# Substitutions in a minibinder against a DUF6950 domain-containing protein

Our target is a DUF6950 domain-containing protein from Hyphomicrobiales.

Target sequence: MGHVMTRRAGWIGAYADLIDETRSEPFAWGRNDCAVGLCARVVEVLTGVNPASRFAGQFDDAASAYRIMRAEGFEDLADLVASILPEYDHPSEAQIGDLVAVANDTPFRHALGVCNGERIFVLTETGLGTLDRRQAVRAFKVG

Starting binder: MSKESKEFLKILRQFAKAKGMSSAKVYQKLLAVFDKNKNKVDKAQAEKMEKVFDDVLNLFVEAPQSGKPEDVEKAKRKMEQLADQFEKEIQ

The predicted pose of the binder on its target:
Amino acid sequence: MGHVMTRRAGWIGAYADLIDETRSEPFAWGRNDCAVGLCARVVEVLTGVNPASRFAGQFDDAASAYRIMRAEGFEDLADLVASILPEYDHPSEAQIGDLVAVANDTPFRHALGVCNGERIFVLTETGLGTLDRRQAVRAFKVG
Amino acid sequence: MSKESKEFLKILRQFAKAKGMSSAKVYQKLLAVFDKNKNKVDKAQAEKMEKVFDDVLNLFVEAPQSGKPEDVEKAKRKMEQLADQFEKEIQ
Repeated sequence: MGHVMTRRAGWIGAYADLIDETRSEPFAWGRNDCAVGLCARVVEVLTGVNPASRFAGQFDDAASAYRIMRAEGFEDLADLVASILPEYDHPSEAQIGDLVAVANDTPFRHALGVCNGERIFVLTETGLGTLDRRQAVRAFKVG
Repeated sequence: MSKESKEFLKILRQFAKAKGMSSAKVYQKLLAVFDKNKNKVDKAQAEKMEKVFDDVLNLFVEAPQSGKPEDVEKAKRKMEQLADQFEKEIQ
């Protein structure tokens, strides 16, 4: 497949439905987390392709998720995403539905989020929240 | 206890006391020591070492997400408890 992903017709409604679902679901590694539960599912509803499908069911806590990232050859979650999606030159270029990375002091070095205009959605153990888009340090094009 | 387990324990305790160093950097050091030593000890010791490593990783992914600095300090205290437990189990 080496071509650029394209957003599906009607993606706005599917995106909104997914955000509503994510907001109401308890946090769970491997199912409703920042990578597999939010970001990979957003890419899937927008484009029809889930970039993390081979990892589904392969982790159930942070330790097992970290081992997967390391087995894929990465020490930084944002670098893993950069290997899959085109990266913008500047995070200010992100549009609604694009992925972003926010630096944090965890072994993953970043958390993933979804640009939603002036805010970005971020899913943590306390649930789906938002941050100012200026906290995004990297951004990745979806479709 | 084995030399390998003593080395791992030393780094665990250093990590619990680290100041001014990011959790990610300290974690990479702990991972390196874990990877170096897990295959040089018997299976029982390797399993206990891995359990402690996983528990520490989970603590230091969870603690920063709250945004409360006291949760990171609480995680460091729990890490010292995990190190103490590991020391007892490895004897």

Every structure we discuss, and every gain, loss or tie, is a computational estimate rather than a measurement.

## Ala24→Ser + Leu57→Lys

We begin with the starting binder as our current lead. Its Ala24, on helix 2, grazes target Asp105, Thr106, Pro107 and Arg109. Its Leu57, on helix 3, rests against target Ala62, Ala63 and Tyr66.

Relative to the current lead, the pair weakens the predicted association. The mutant has no reliable pose to inspect. Burying lysine's charge could be costly, but we cannot separate the two substitutions.

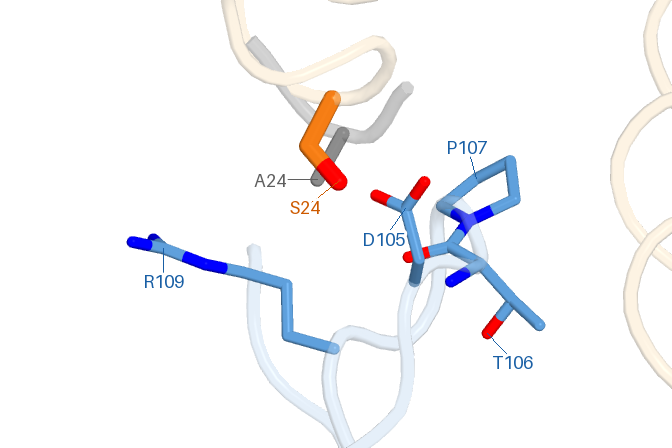
Ala24→Ser laid onto the earlier pose, with the old side chain gray, the new one orange, and target Asp105, Thr106, Pro107 and Arg109 blue. Throughout, dashed lines are the polar contacts of just the one model drawn; the text goes by what most predictions agree on, which may be fewer bonds.

## Phe60→Tyr

On binder helix 3, Phe60 only brushes the target loop from Asp105 to Pro107.

The thing to know is that tyrosine leaves the predicted interaction about as strong. It meets target Thr106 and Pro107 and hydrogen-bonds to the Asp105 backbone, but binder Ser23 loses part of its hold on that aspartate. The effects may cancel.

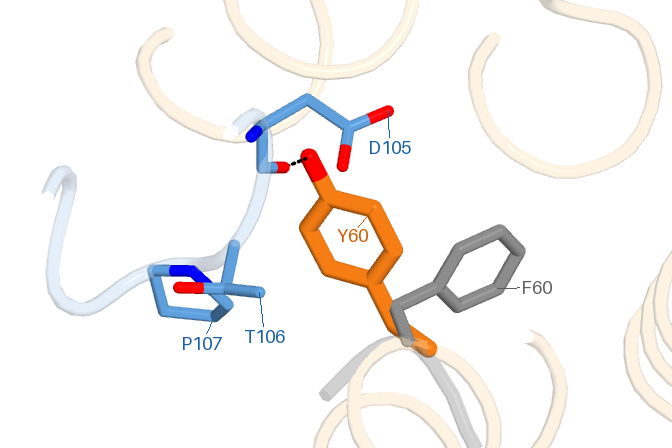
Phe60→Tyr beside target Asp105, Thr106 and Pro107.

## Tyr27→Ala + Phe60→Leu

Now two binder rings go together: Tyr27 on helix 2, which leans on target Pro107, and the loosely engaged Phe60.

The modelled interaction gains greatly in strength, and this mutant becomes the current lead. Both new residues touch target Pro107, as does binder Ala24, and Ala27 also reaches target Tyr66. Smaller side chains plausibly let the loop settle closer, though the credit belongs to the pair.

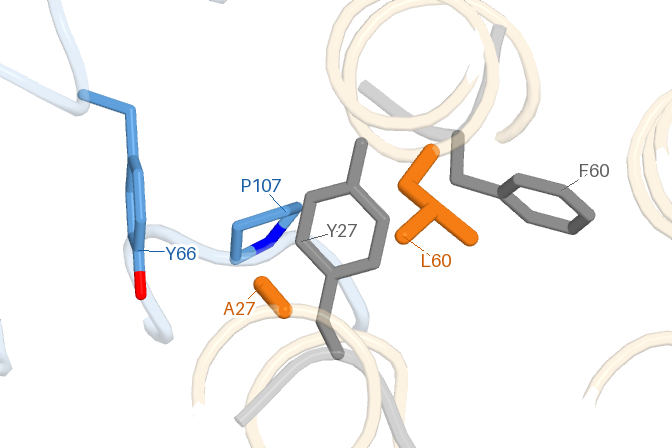
Tyr27→Ala + Phe60→Leu with target Tyr66 and Pro107.

## Leu31→Asn

Further along binder helix 2, Leu31 lies against target Arg70.

The predicted change in binding is essentially none. Asparagine only skims target Tyr66 and Arg70, while binder Gln28 gains a hydrogen bond to target Arg109, perhaps making up the difference.

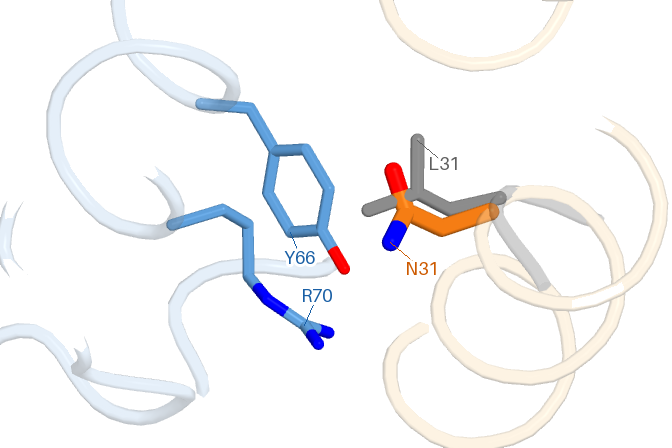
Leu31→Asn near target Tyr66 and Arg70.

## Pro64→Ala

Pro64, on binder helix 3, contacts target Asp105 and Thr106.

All told, the alanine mutant is expected to bind no differently. It keeps the Thr106 contact amid small shifts elsewhere, so the proline ring seems dispensable.

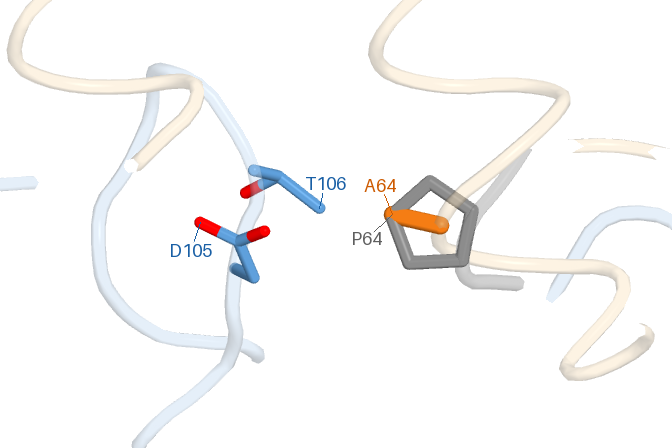
Pro64→Ala beside target Asp105 and Thr106.

## Leu57→Tyr + Val61→Leu

Two residues on binder helix 3 grow here. Leu57 touches target Ala63, Tyr66 and Pro107, while Val61 nestles among target Trp29, Ala62, Pro107 and Phe108.

Compared with the current lead, the pair sharply weakens the computed association. No dependable pose emerges. Crowding is a reasonable guess, from either substitution or both.

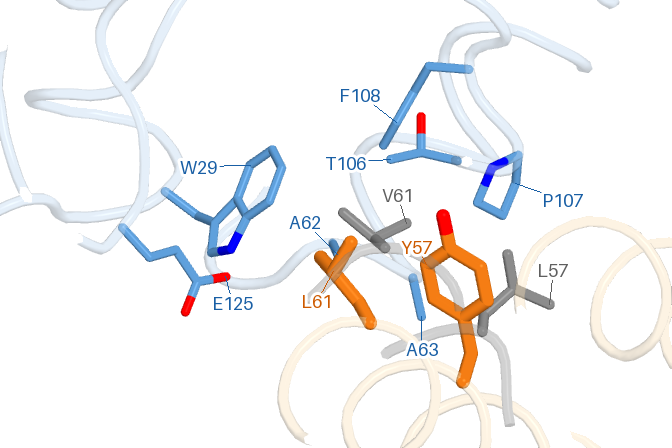
Leu57→Tyr + Val61→Leu amid target Trp29, Ala62, Ala63, Pro107 and Phe108.

## Ser22→Gly + Ser23→Glu

On binder helix 2, Ser22 hardly reaches target Asp105. Ser23 hydrogen-bonds to that aspartate's side chain and backbone, and touches target Thr106.

What matters about this pair is that it weakens the predicted interaction. The hydrogen bonds vanish, and both new residues merely graze Asp105. Glutamate probably repels the aspartate, and glycine may also loosen the helix.

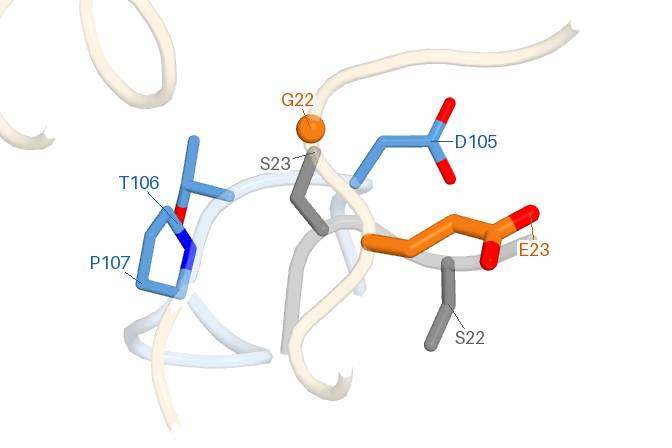
Ser22→Gly + Ser23→Glu by target Asp105, Thr106 and Pro107.

## Asn58→Arg

Asn58, on binder helix 3, hydrogen-bonds to target Asp61 and the backbone of Ala62 and Ala63.

This mutant's modelled interaction keeps the strength of the current lead. Yet arginine gives up those bonds and only brushes Ala62. The contacts do not explain the tie.

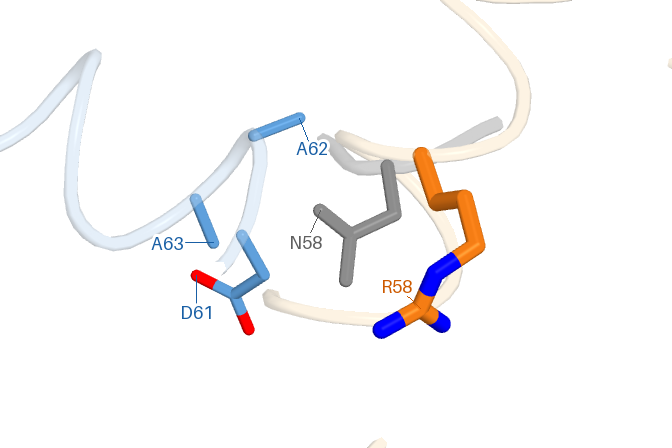
Asn58→Arg opposite target Asp61, Ala62 and Ala63.

## Leu57→Ile

Here binder Leu57, seated against target Ala63, Tyr66 and Pro107, becomes its isomer.

The computed change in binding is an increase, so isoleucine joins the current lead. It keeps the same partners, while binder Phe53 gains contact with target Tyr66, and binder Gln65 with target Glu125. Branching nearer the backbone may seat the helix better.

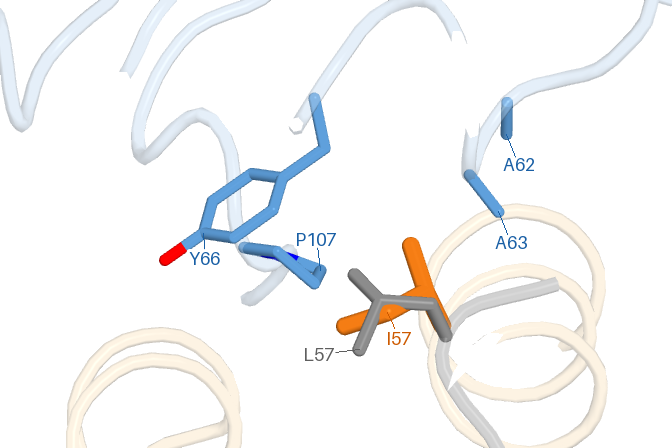
Leu57→Ile among target Ala62, Ala63, Tyr66 and Pro107.

## Asp54→Trp + Asn58→Lys

Asp54, on binder helix 3, forms a salt bridge with target Arg67 and touches Ala63. One turn along, Asn58 bonds to the target stretch from Asp61 to Ala63.

Overall, this mutant is predicted to bind far more weakly. Tryptophan retains only the Ala63 contact, and lysine scarcely meets Ala62. Since position 58 tolerates arginine, suspicion falls on the lost salt bridge or tryptophan's bulk, though neither is tested alone.

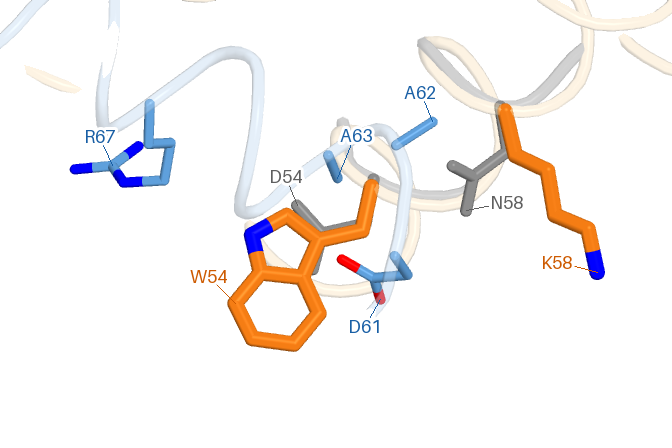
Asp54→Trp + Asn58→Lys with target Asp61, Ala62, Ala63 and Arg67.

## Ser23→Arg + Ala27→Leu

Back on binder helix 2, Ser23 holds target Asp105, and Ala27 sits against target Tyr66 and Pro107.

Against the current lead, these substitutions greatly weaken the predicted association. Neither new residue keeps a lasting contact, and binder Ala24 leaves target Pro107 and Arg109. The added bulk probably pushes this helix away.

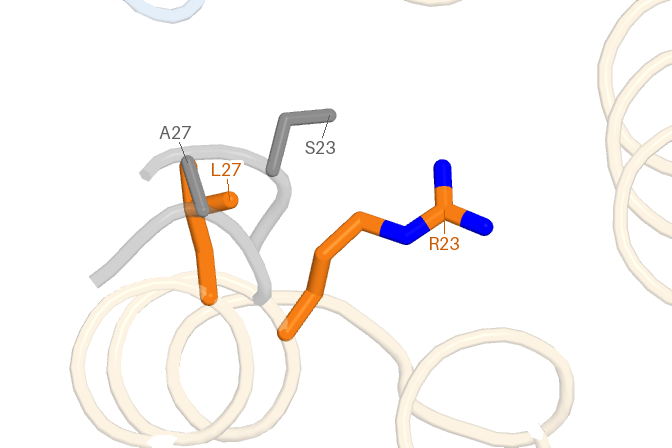
Ser23→Arg + Ala27→Leu, with the old binder laid onto the new pose and no target residue near enough to draw.

## Asn58→Ile

We return to binder Asn58 and its hydrogen bonds to target Asp61, Ala62 and Ala63.

The point about isoleucine is that it leaves the expected binding strength alone. It simply rests on Asp61. As with arginine, losing the bonds costs little, perhaps because they barely repay the cost of displacing water.

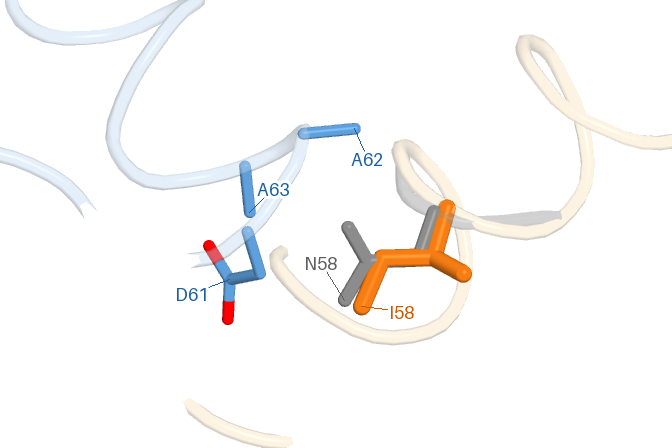
Asn58→Ile facing target Asp61, Ala62 and Ala63.

## Ala27→Arg

Now binder Ala27, next to target Tyr66 and Pro107, changes alone.

The modelled interaction loses strength against the current lead. Arginine keeps both partners, adding a salt bridge to target Glu75 and a hydrogen bond to the Pro107 backbone. But it approaches the like charge of target Arg109, and binder Ala24 loses its Pro107 contact. Repulsion and displacement may outweigh the new bonds.

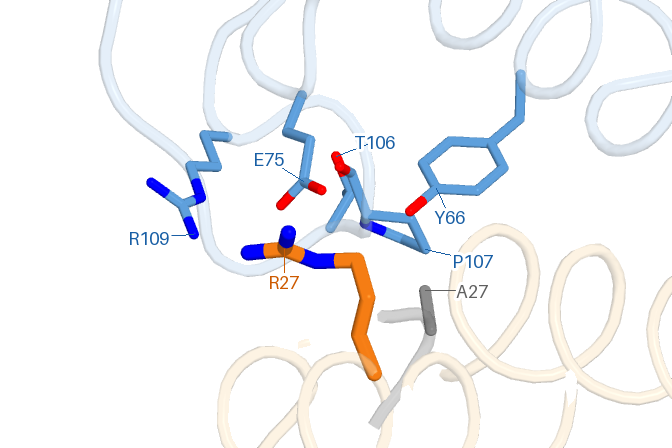
Ala27→Arg among target Tyr66, Glu75, Pro107 and Arg109.

## Ala24→Leu + Asp54→Ala

Binder Ala24 touches target Pro107 and Arg109, while binder Asp54 pairs with target Arg67.

Taken together, these give much weaker predicted binding. Leucine keeps only Arg109, the salt bridge disappears, and binder Ile57 comes off target Pro107. Both crowding and lost charge pairing could contribute.

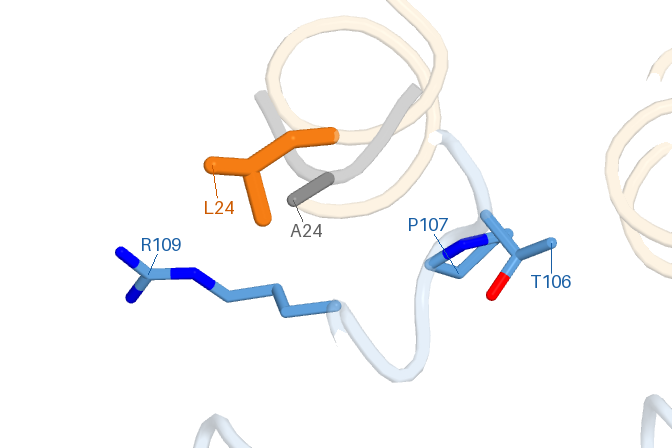
Ala24→Leu beside target Thr106, Pro107 and Arg109.

## Val61→Asn

Binder Val61 occupies the nonpolar patch formed by target Trp29, Ala62, Pro107 and Phe108.

Relative to the current lead, asparagine does not appreciably alter the predicted association. It holds Ala62 and Phe108 but lets the others go. Its modest size may be why a polar residue is tolerated.

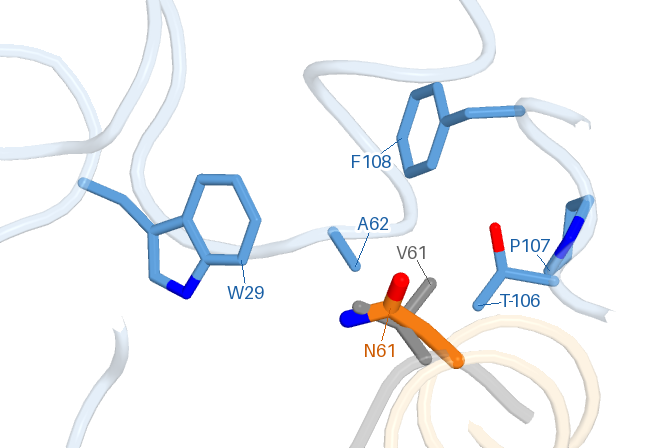
Val61→Asn amid target Trp29, Ala62, Pro107 and Phe108.

## Ser23→Thr + Leu60→Lys

Binder Ser23 engages target Asp105 and Thr106, and binder Leu60 touches target Pro107.

The thing to know about this pair is that it strengthens the predicted interaction, so both enter the current lead. Threonine keeps a hydrogen bond to Asp105 and reaches Pro107, which lysine also touches, presumably through its hydrocarbon stem. Binder Phe15 now meets that proline too, and the backbone of binder Gly20 bonds to target Asp105. Fuller enclosure of the loop may explain the joint gain.

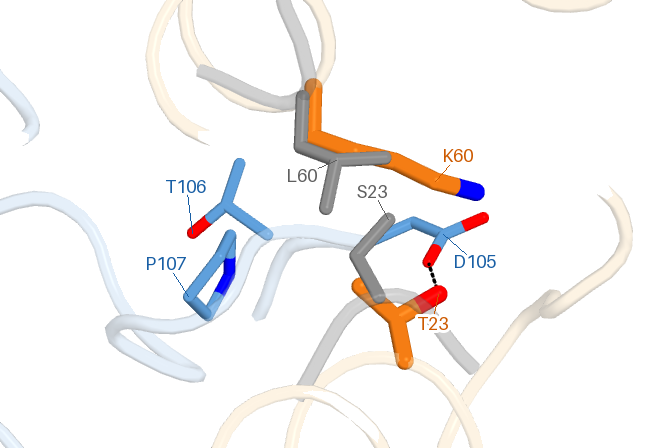
Ser23→Thr + Leu60→Lys around target Asp105, Thr106 and Pro107.

## Phe53→Leu

Phe53, on binder helix 3, lies against target Tyr66 and Arg67.

This mutant's computed interaction is weaker than the current lead's. Leucine only grazes Arg67, and binder Phe15 and Gly20 lose their hold on the target loop. The ring likely supplies reach and surface that leucine lacks.

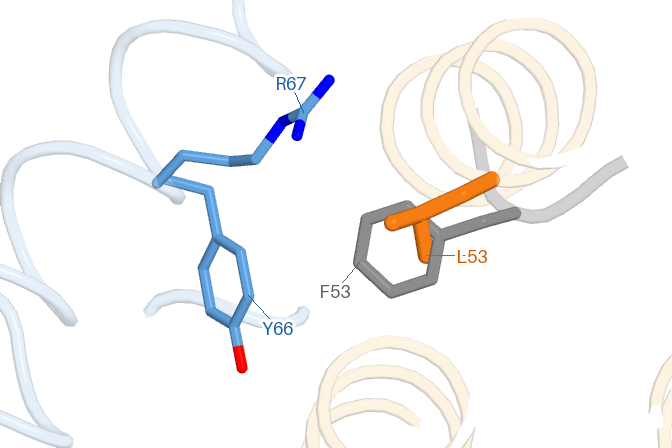
Phe53→Leu opposite target Tyr66 and Arg67.

## Gly20→Asp

Gly20, in a binder loop, hydrogen-bonds through its backbone to target Asp105.

Predicted binding shows no real change. Aspartate keeps that bond, and binder Met21 gains contacts with target Asn104 and Asp105. A backbone bond plausibly depends little on the side chain.

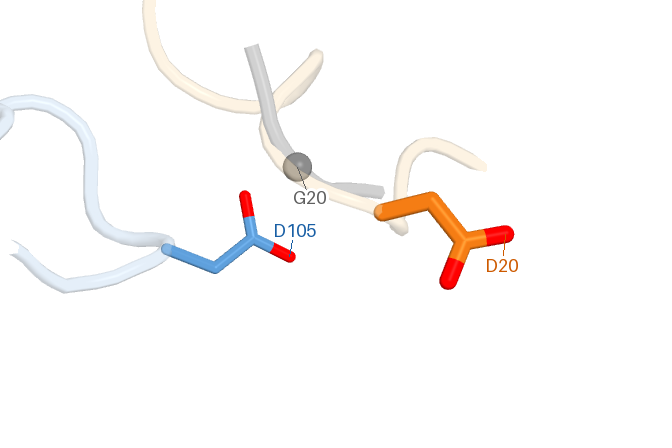
Gly20→Asp next to target Asp105.

## Thr23→Ser + Ala27→Arg

Binder Thr23 spans target Asp105 to Pro107, and binder Ala27 touches that same proline.

All told, this mutant is expected to bind far more weakly. It yields no trustworthy pose. Arginine is a suspect, given its effect alone in an earlier lead, and losing threonine's methyl group may add to the cost.

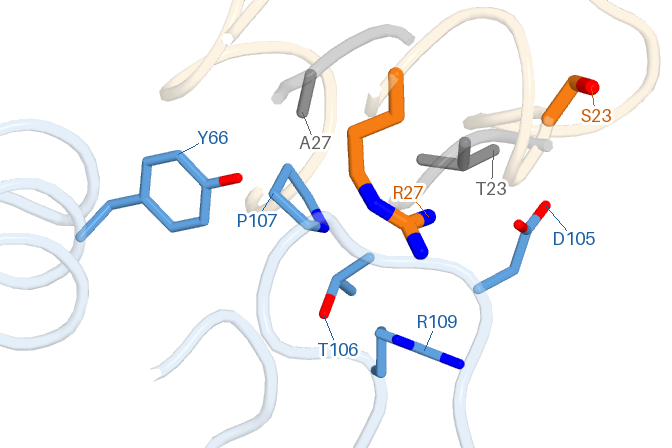
Thr23→Ser + Ala27→Arg with target Tyr66, Asp105, Thr106, Pro107 and Arg109.

## What this target wants from a binder

The best design overall carries Ser23→Thr + Tyr27→Ala + Leu57→Ile + Phe60→Lys. Its interface is confidently modelled, and its predicted binding is far stronger than the start's.

Final binder: MSKESKEFLKILRQFAKAKGMSTAKVAQKLLAVFDKNKNKVDKAQAEKMEKVFDDVINLKVEAPQSGKPEDVEKAKRKMEQLADQFEKEIQ

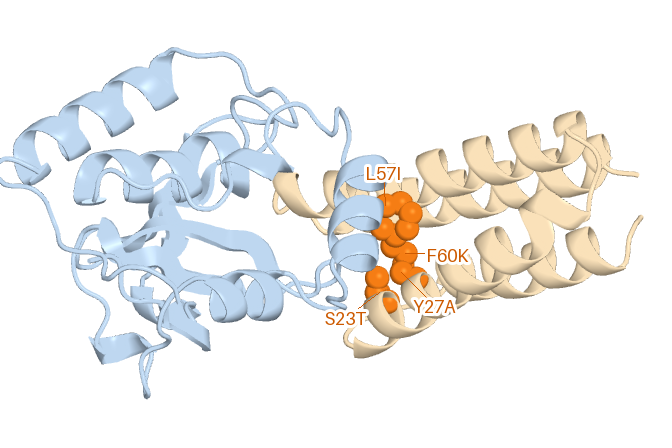
The whole final complex, with the target pale blue, the binder pale orange, and side chains that differ from the start as orange spheres.

The predictions favor a binder that fits closely around target Pro107. On binder helix 2, that means alanines at 24 and 27 and a small hydroxyl residue at 23 to bond with target Asp105. The preferred combination pairs threonine there with lysine at 60.

On binder helix 3, they favor an aromatic ring at 53 against target Tyr66 and Arg67, isoleucine at 57, and probably an acid at 54 to pair with that arginine. A compact residue suits position 61. Binder positions 20, 31, 58 and 64 tolerate the replacements tried.

The predictions argue against arginine at 27 and leucine at 53. With less certainty, because the evidence comes from paired substitutions, they also disfavor long charged residues at 23, bulk at 24 or 27, lysine or tyrosine at 57, and removing the acid at 54. In these models, a close fit appears to matter more than an extra hydrogen bond.